# Shaping a minibinder against an actinomycete histidine phosphatase family protein

A tryptophan on a helix is the landmark of this site on the target, a histidine phosphatase family protein from Actinomycetes. Around it lie hydrophobic side chains, serines, arginines and a histidine.

Target sequence: MVRVKQPVYLLRHGESEWKARGVTQGQTPHPRLTKLGRAQMADAAESLARRLSSTAVVGVTSSDLTRAVEGGEVVAARLRASHAVDERLRERHFGLFQGTSHRSTVSWTGRASAVALAHGGVEPRAEVMRRTLAALADLDPAMTHVVVAHGELFRSLPGGSTVGEVANGQVLFWDGRSVQRL

Starting binder: RRRRRFSSSSSSDSEREEEELLFVEALRKFLKRKRRKGDESNEEDLDEVVDKFDRFLDTGDEDALEEMLEYLKR

The structures and binding effects described here may be plausible, but all are computed and none measured.

The binder has 74 residues, so higher numbers belong to the target; lower ones are the binder's unless stated otherwise. At the start, binder helix 1 lies across that tryptophan, Trp108, along with Leu96, Phe97 and His119, while helix 2 presents aspartates to Arg103 and Arg111. Each design is made from the best design so far.

## Design 1

Arg2 to Lys, Glu43 to Ile and Leu46 to Ile together score far above the start. On helix 2, Glu43 made no lasting contact, whereas Ile43 rests against Ser101. Position 46 gives up Thr100 and only grazes Ser104, and loop residue 2 stays clear of the target. The new packing at 43 is the likeliest contributor, though it is not tested alone. All three mutations carry forward.

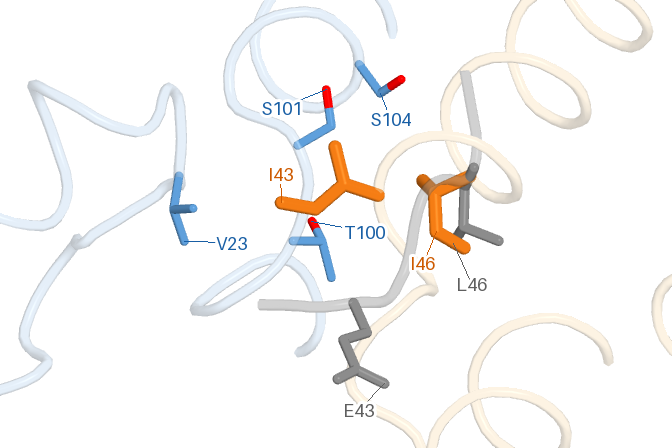
Glu43 to Ile and Leu46 to Ile near target Val23, Thr100, Ser101 and Ser104, with the old binder laid onto the new pose, old side chains gray, new ones orange and target residues blue. In every panel, a dashed line is a polar contact in that particular model; the discussion ignores those that don't recur across predictions.

## Design 2

The calculation disfavors Ile43 to Leu, Val50 to Phe and Glu62 to Leu. Leu43 adds the target's Val23 and Thr100 to its Ser101 contact, and Phe50 reaches beyond Ser104 to Phe97 and Trp108. Position 62, on helix 3, remains outside the interface. These richer contacts do not explain the loss.

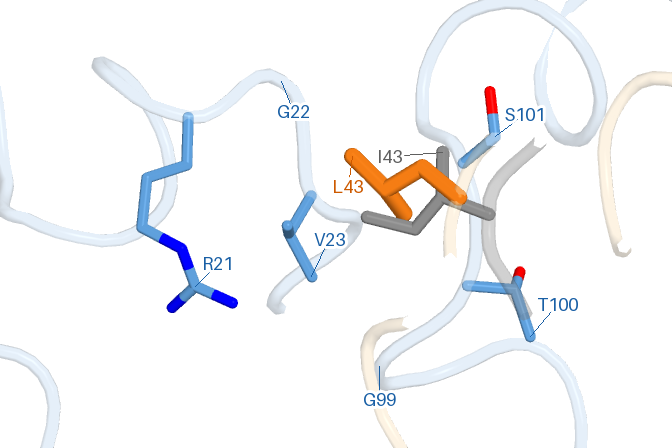
Ile43 to Leu beside target Val23, Thr100 and Ser101.

## Design 3

Leu27 to Met with Asp47 to Phe is predicted to be very harmful, and the binder can no longer be placed reliably. Leu27 lay against Leu96 and Phe97, while Asp47 hydrogen-bonded to Ser101 and Ser104 and formed a salt bridge with Arg103. A phenyl ring can replace none of those polar bonds, which may account for the drop.

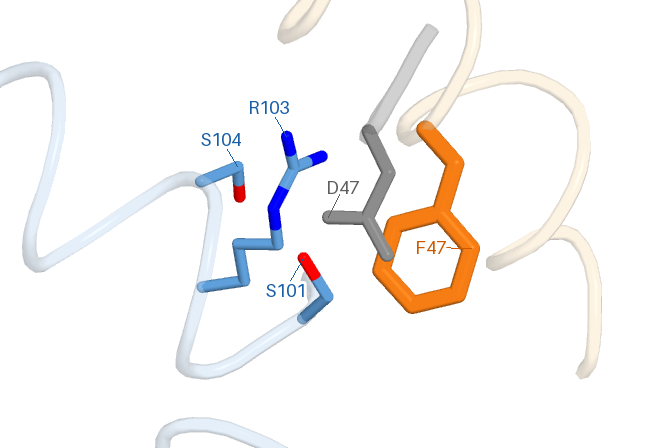
Asp47 to Phe among target Ser101, Arg103 and Ser104.

## Design 4

Glu20 to Leu, Leu21 to Glu and Phe23 to Tyr, all on helix 1, score far below the best design so far and leave the complex uncertain. Glu20 hydrogen-bonded to the side chain and backbone of Ser113, Leu21 touched Val115, Ala116 and His119, and Phe23 met Trp108. Removing a hydrogen-bond acceptor and putting a charge on a largely nonpolar patch could both be costly.

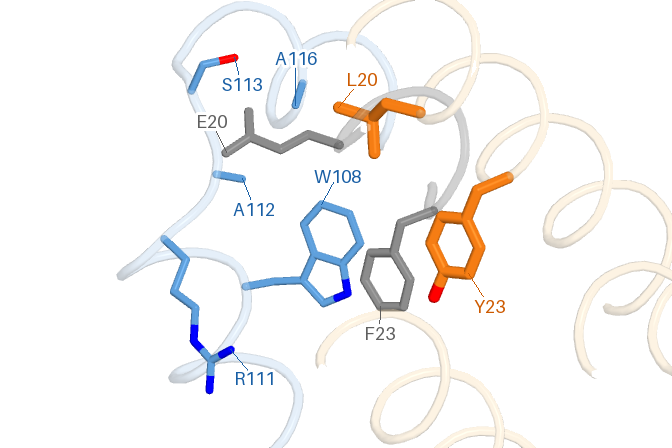
Glu20 to Leu and Phe23 to Tyr near target Trp108, Ala112 and Ser113.

## Design 5

Leu21 to Val, Leu27 to Phe and Val50 to Phe are favored by the calculation and are kept. Val21 lets go of Val115 but holds Ala116 and His119. Phe27 retains Leu96 and Phe97 and adds Thr100, while Phe50 again spans Phe97, Ser104 and Trp108. Aromatic packing around Phe97 plausibly outweighs losses elsewhere, including Asp54's hydrogen bond to Ser107. Phe50 also appeared in design 2, so the accompanying mutations evidently matter.

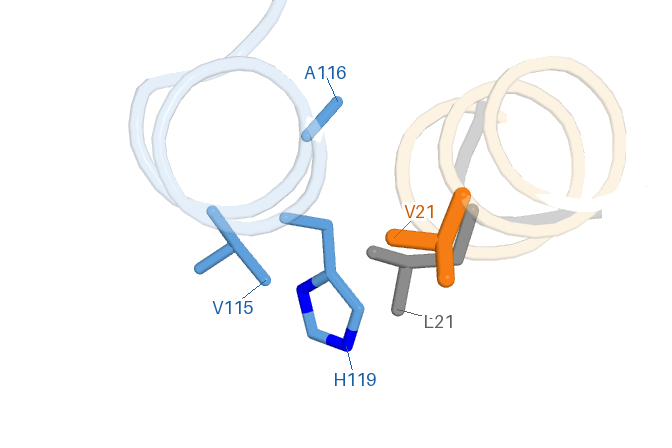
Leu21 to Val opposite target Val115, Ala116 and His119.

## Design 6

Glu17 to Arg and Val24 to Tyr are strongly disfavored, and no dependable binding geometry emerges. On helix 1, Glu17 lay against Ser113 and Val115, and Val24 against His119. Tyrosine may be too large for the valine's space, and arginine brings positive charge toward an arginine-rich site.

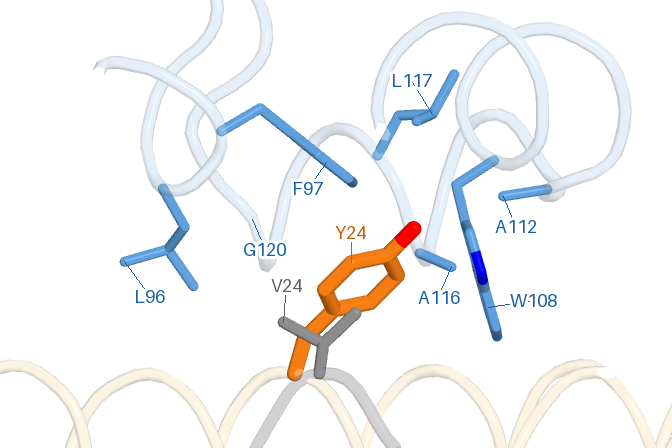
Val24 to Tyr amid target Leu96, Phe97, Trp108 and Ala116.

## Design 7

Arg16 to Asn with Glu25 to Lys is predicted to be harmless but no improvement, so neither is kept. Asn16 removes a like charge near Arg111, and residue 25 only skims His119 whichever charge it carries. Both helix 1 positions seem peripheral here.

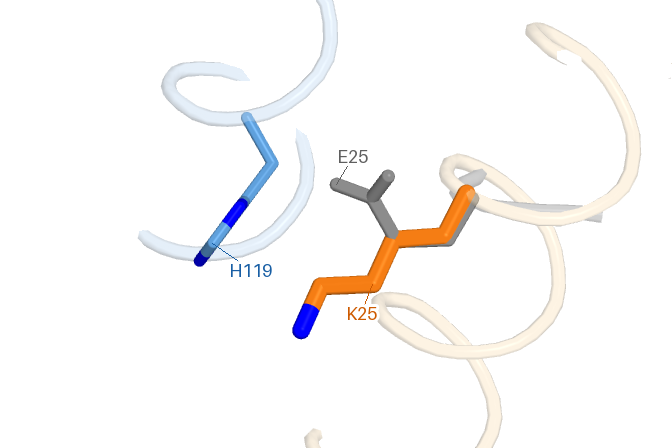
Glu25 to Lys next to target His119.

## Design 8

With Arg16 to Ile, Val21 to Leu and Arg28 to Lys, the binder scores below the best design so far. Ile16 removes the charge near Arg111, and Leu21 regains Val115. Further along helix 1, Lys28 still touches Leu96 but lacks arginine's hydrogen bond to the His119 backbone. That loss may outweigh the added contacts.

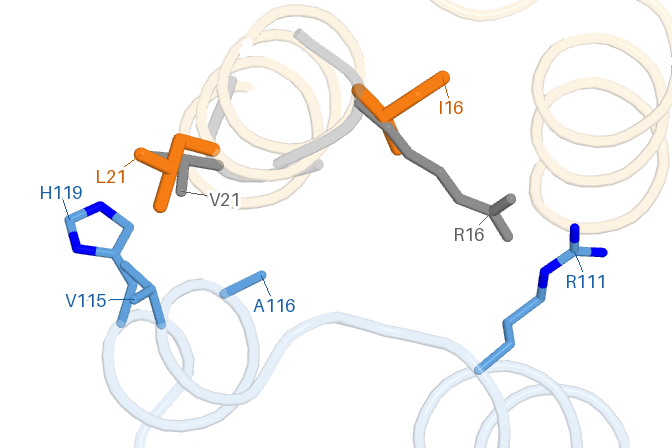
Val21 to Leu and Arg16 to Ile with target Arg111, Val115, Ala116 and His119.

## Design 9

Phe53 to Leu and Leu57 to Phe, on helix 2, are predicted to be harmful. Leu53 keeps the contact with Trp108, and Phe57 leans on Trp108 and Arg111 where leucine only brushed the tryptophan. The contacts offer no clear reason for the decline.

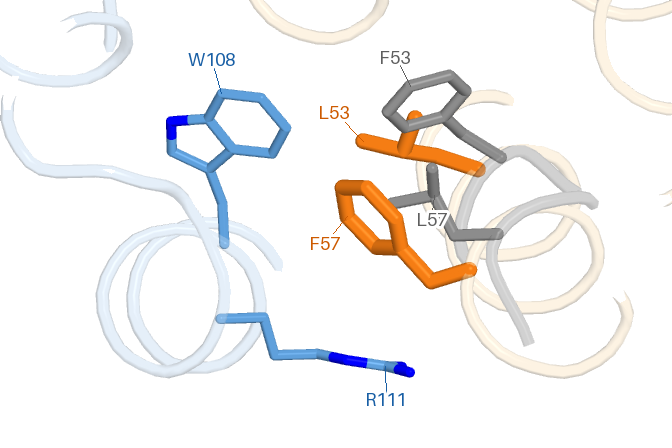
Leu57 to Phe and Phe53 to Leu beside target Trp108 and Arg111.

## Design 10

Lys37 to Arg and Asp39 to Glu are predicted to be helpful, and both carry forward. Neither position, one on helix 1 and one in the following loop, makes a stable target contact before or after. Glu25 now settles against His119, but any link to these conservative mutations would be indirect, and the gain remains largely unexplained.

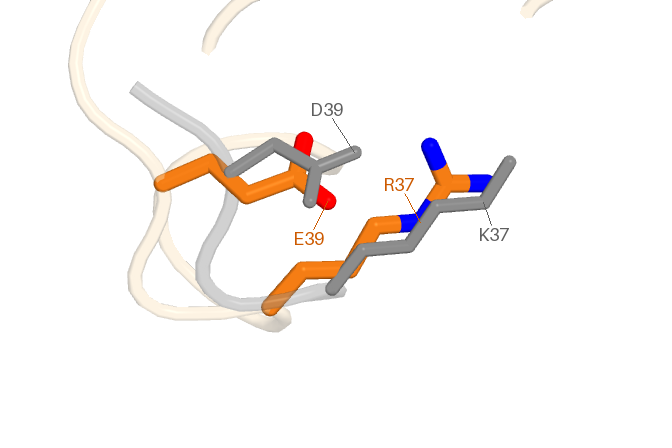
Lys37 to Arg and Asp39 to Glu, with no target residue near enough to draw.

## Design 11

The calculation strongly disfavors Glu20 to Val, Leu31 to Met and Leu57 to Phe, finding no trustworthy placement. Leu31 covered Leu96 and Thr100, while Leu57 had no lasting contact. Valine cannot make Glu20's hydrogen bonds to Ser113. As in design 4, their loss is a suspect, though other mutations accompany it both times.

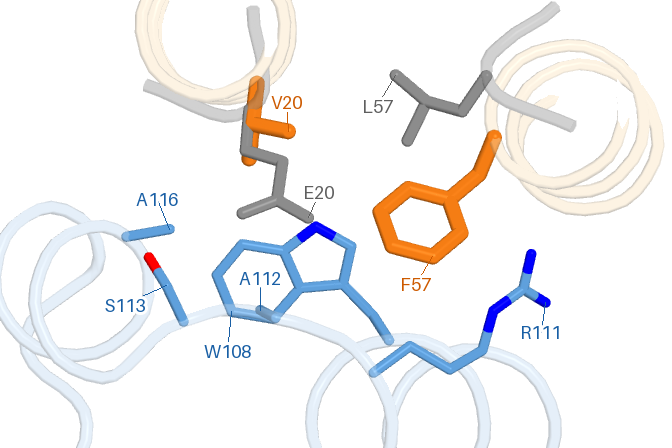
Glu20 to Val and Leu57 to Phe near target Trp108, Arg111 and Ser113.

## Design 12

Arg16 to Ile, Glu17 to Asp and Arg28 to Lys score below the best design so far. Ile16 makes no stable contact, the shorter Asp17 loses Val115 and scarcely reaches Ser113, and Lys28 again misses the His119 backbone. Together with design 8, this suggests that positive charge at 28 cannot stand in for arginine's reach and hydrogen bonding.

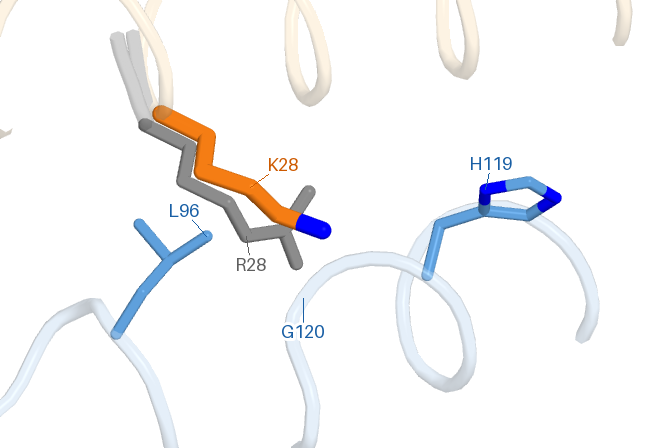
Arg28 to Lys beside target Leu96, His119 and Gly120.

## Design 13

Combining Arg16 to His, Leu31 to Phe and Ile43 to Phe is predicted to be harmful. His16 stays clear of the target, and Phe31 keeps Thr100 but loses Leu96. Phe43 adds Thr100, while nearby Ile46 loses Ser101. The rings may fit these spots less well than branched aliphatic side chains.

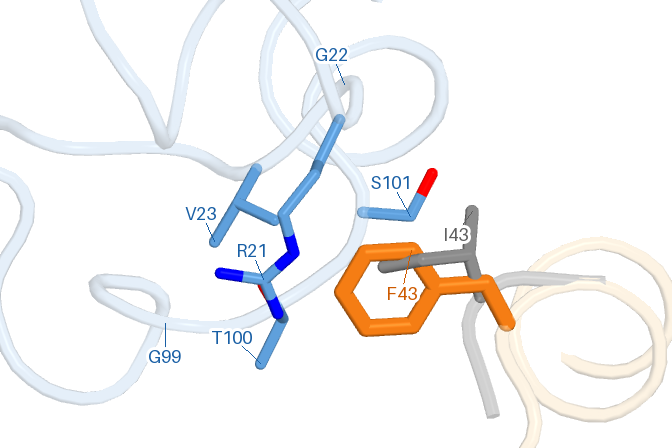
Ile43 to Phe near target Val23, Thr100 and Ser101.

## Design 14

Glu40 to Tyr, Asp47 to Trp and Phe50 to Leu are strongly disfavored. Loop residue 40 stays outside the interface. Trp47 lies against Ser101 and Arg103 but forfeits the aspartate's hydrogen bonds and salt bridge, and Leu50 falls short of Trp108. Either loss could matter, and the first echoes design 3.

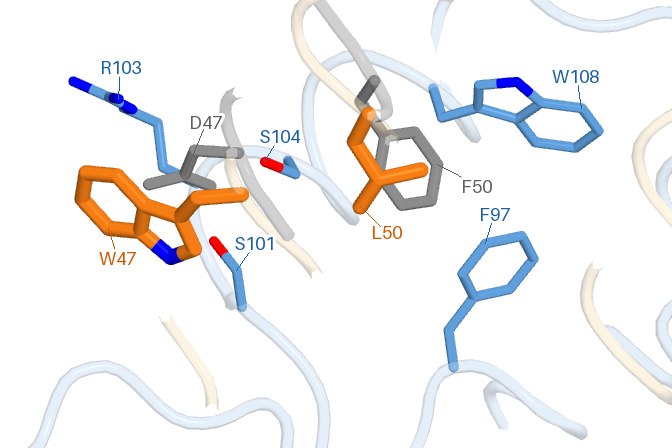
Asp47 to Trp and Phe50 to Leu with target Phe97, Ser101, Arg103, Ser104 and Trp108.

## Design 15

A design carrying Glu25 to Pro, Arg28 to Gly and Phe50 to Tyr scores far below the best design so far, with no convincing complex. Glu25 and Arg28 both hydrogen-bonded to His119; proline and glycine remove those side-chain groups and probably destabilize helix 1. Tyr50 would also bring a hydroxyl toward Phe97 and Trp108.

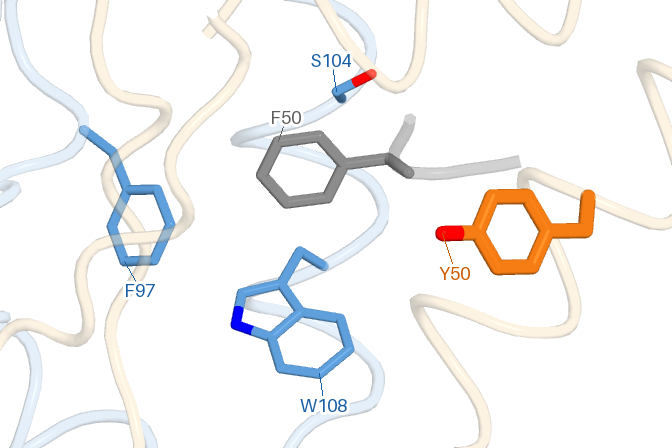
Phe50 to Tyr, laid onto the earlier design's pose, with target Phe97, Ser104 and Trp108.

## Design 16

Val21 to Phe, Arg28 to Leu and Ile43 to Tyr are predicted to be very harmful, leaving the binder's position unresolved. Leucine cannot supply Arg28's bond to the His119 backbone. The rings may also crowd the places where Val21 met Ala116 and His119 and where Ile43 met the target's Val23 and Ser101.

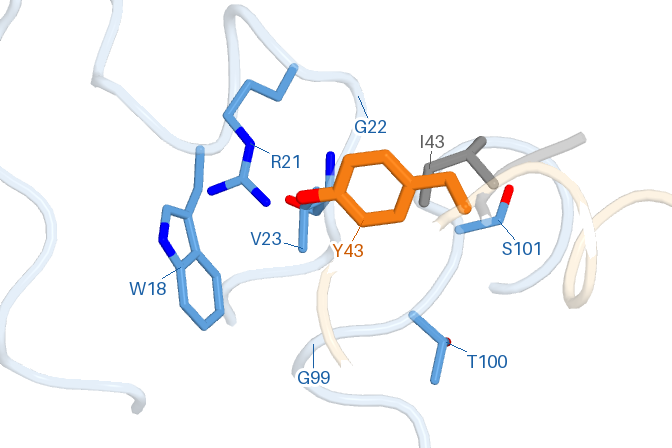
Ile43 to Tyr, laid onto the earlier design's pose, near target Trp18, Val23, Thr100 and Ser101.

## What the predictions favor

Design 10 is the best overall, combining the mutations of designs 1, 5 and 10. It scores far above the start, and its interface is predicted with confidence.

Final binder: RKRRRFSSSSSSDSEREEEEVLFVEAFRKFLKRKRRRGEESNIEDIDEVFDKFDRFLDTGDEDALEEMLEYLKR

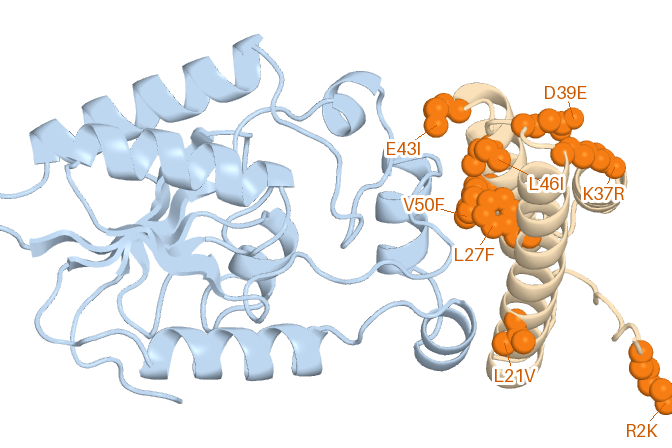
The whole final complex, with the target pale blue, the binder pale orange and side chains that differ from the start as orange spheres.

The predictions favor a hydrophobic center with polar anchors around it. Binder Phe27 and Phe50 share target Phe97, Phe23 and Phe50 meet Trp108, and aliphatic side chains suit positions 21, 24, 31 and 43. The apparent anchors are Glu20 bonding to Ser113, Arg28 to the His119 backbone, and Asp47 to Ser101, Ser104 and Arg103. Asp51, Asp54 and Asp58 also pair with the target's arginines, though no mutation tests them.

The calculation disfavors designs that trade these anchors for hydrophobic residues, shorten Arg28 to lysine, put rings at 21, 24, 31 or 43, or introduce proline and glycine into helix 1. Since the mutations always come in groups, each preference is an inference. Extra contacts alone do not ensure better predicted binding; the favored designs add packing while keeping the three anchors in place.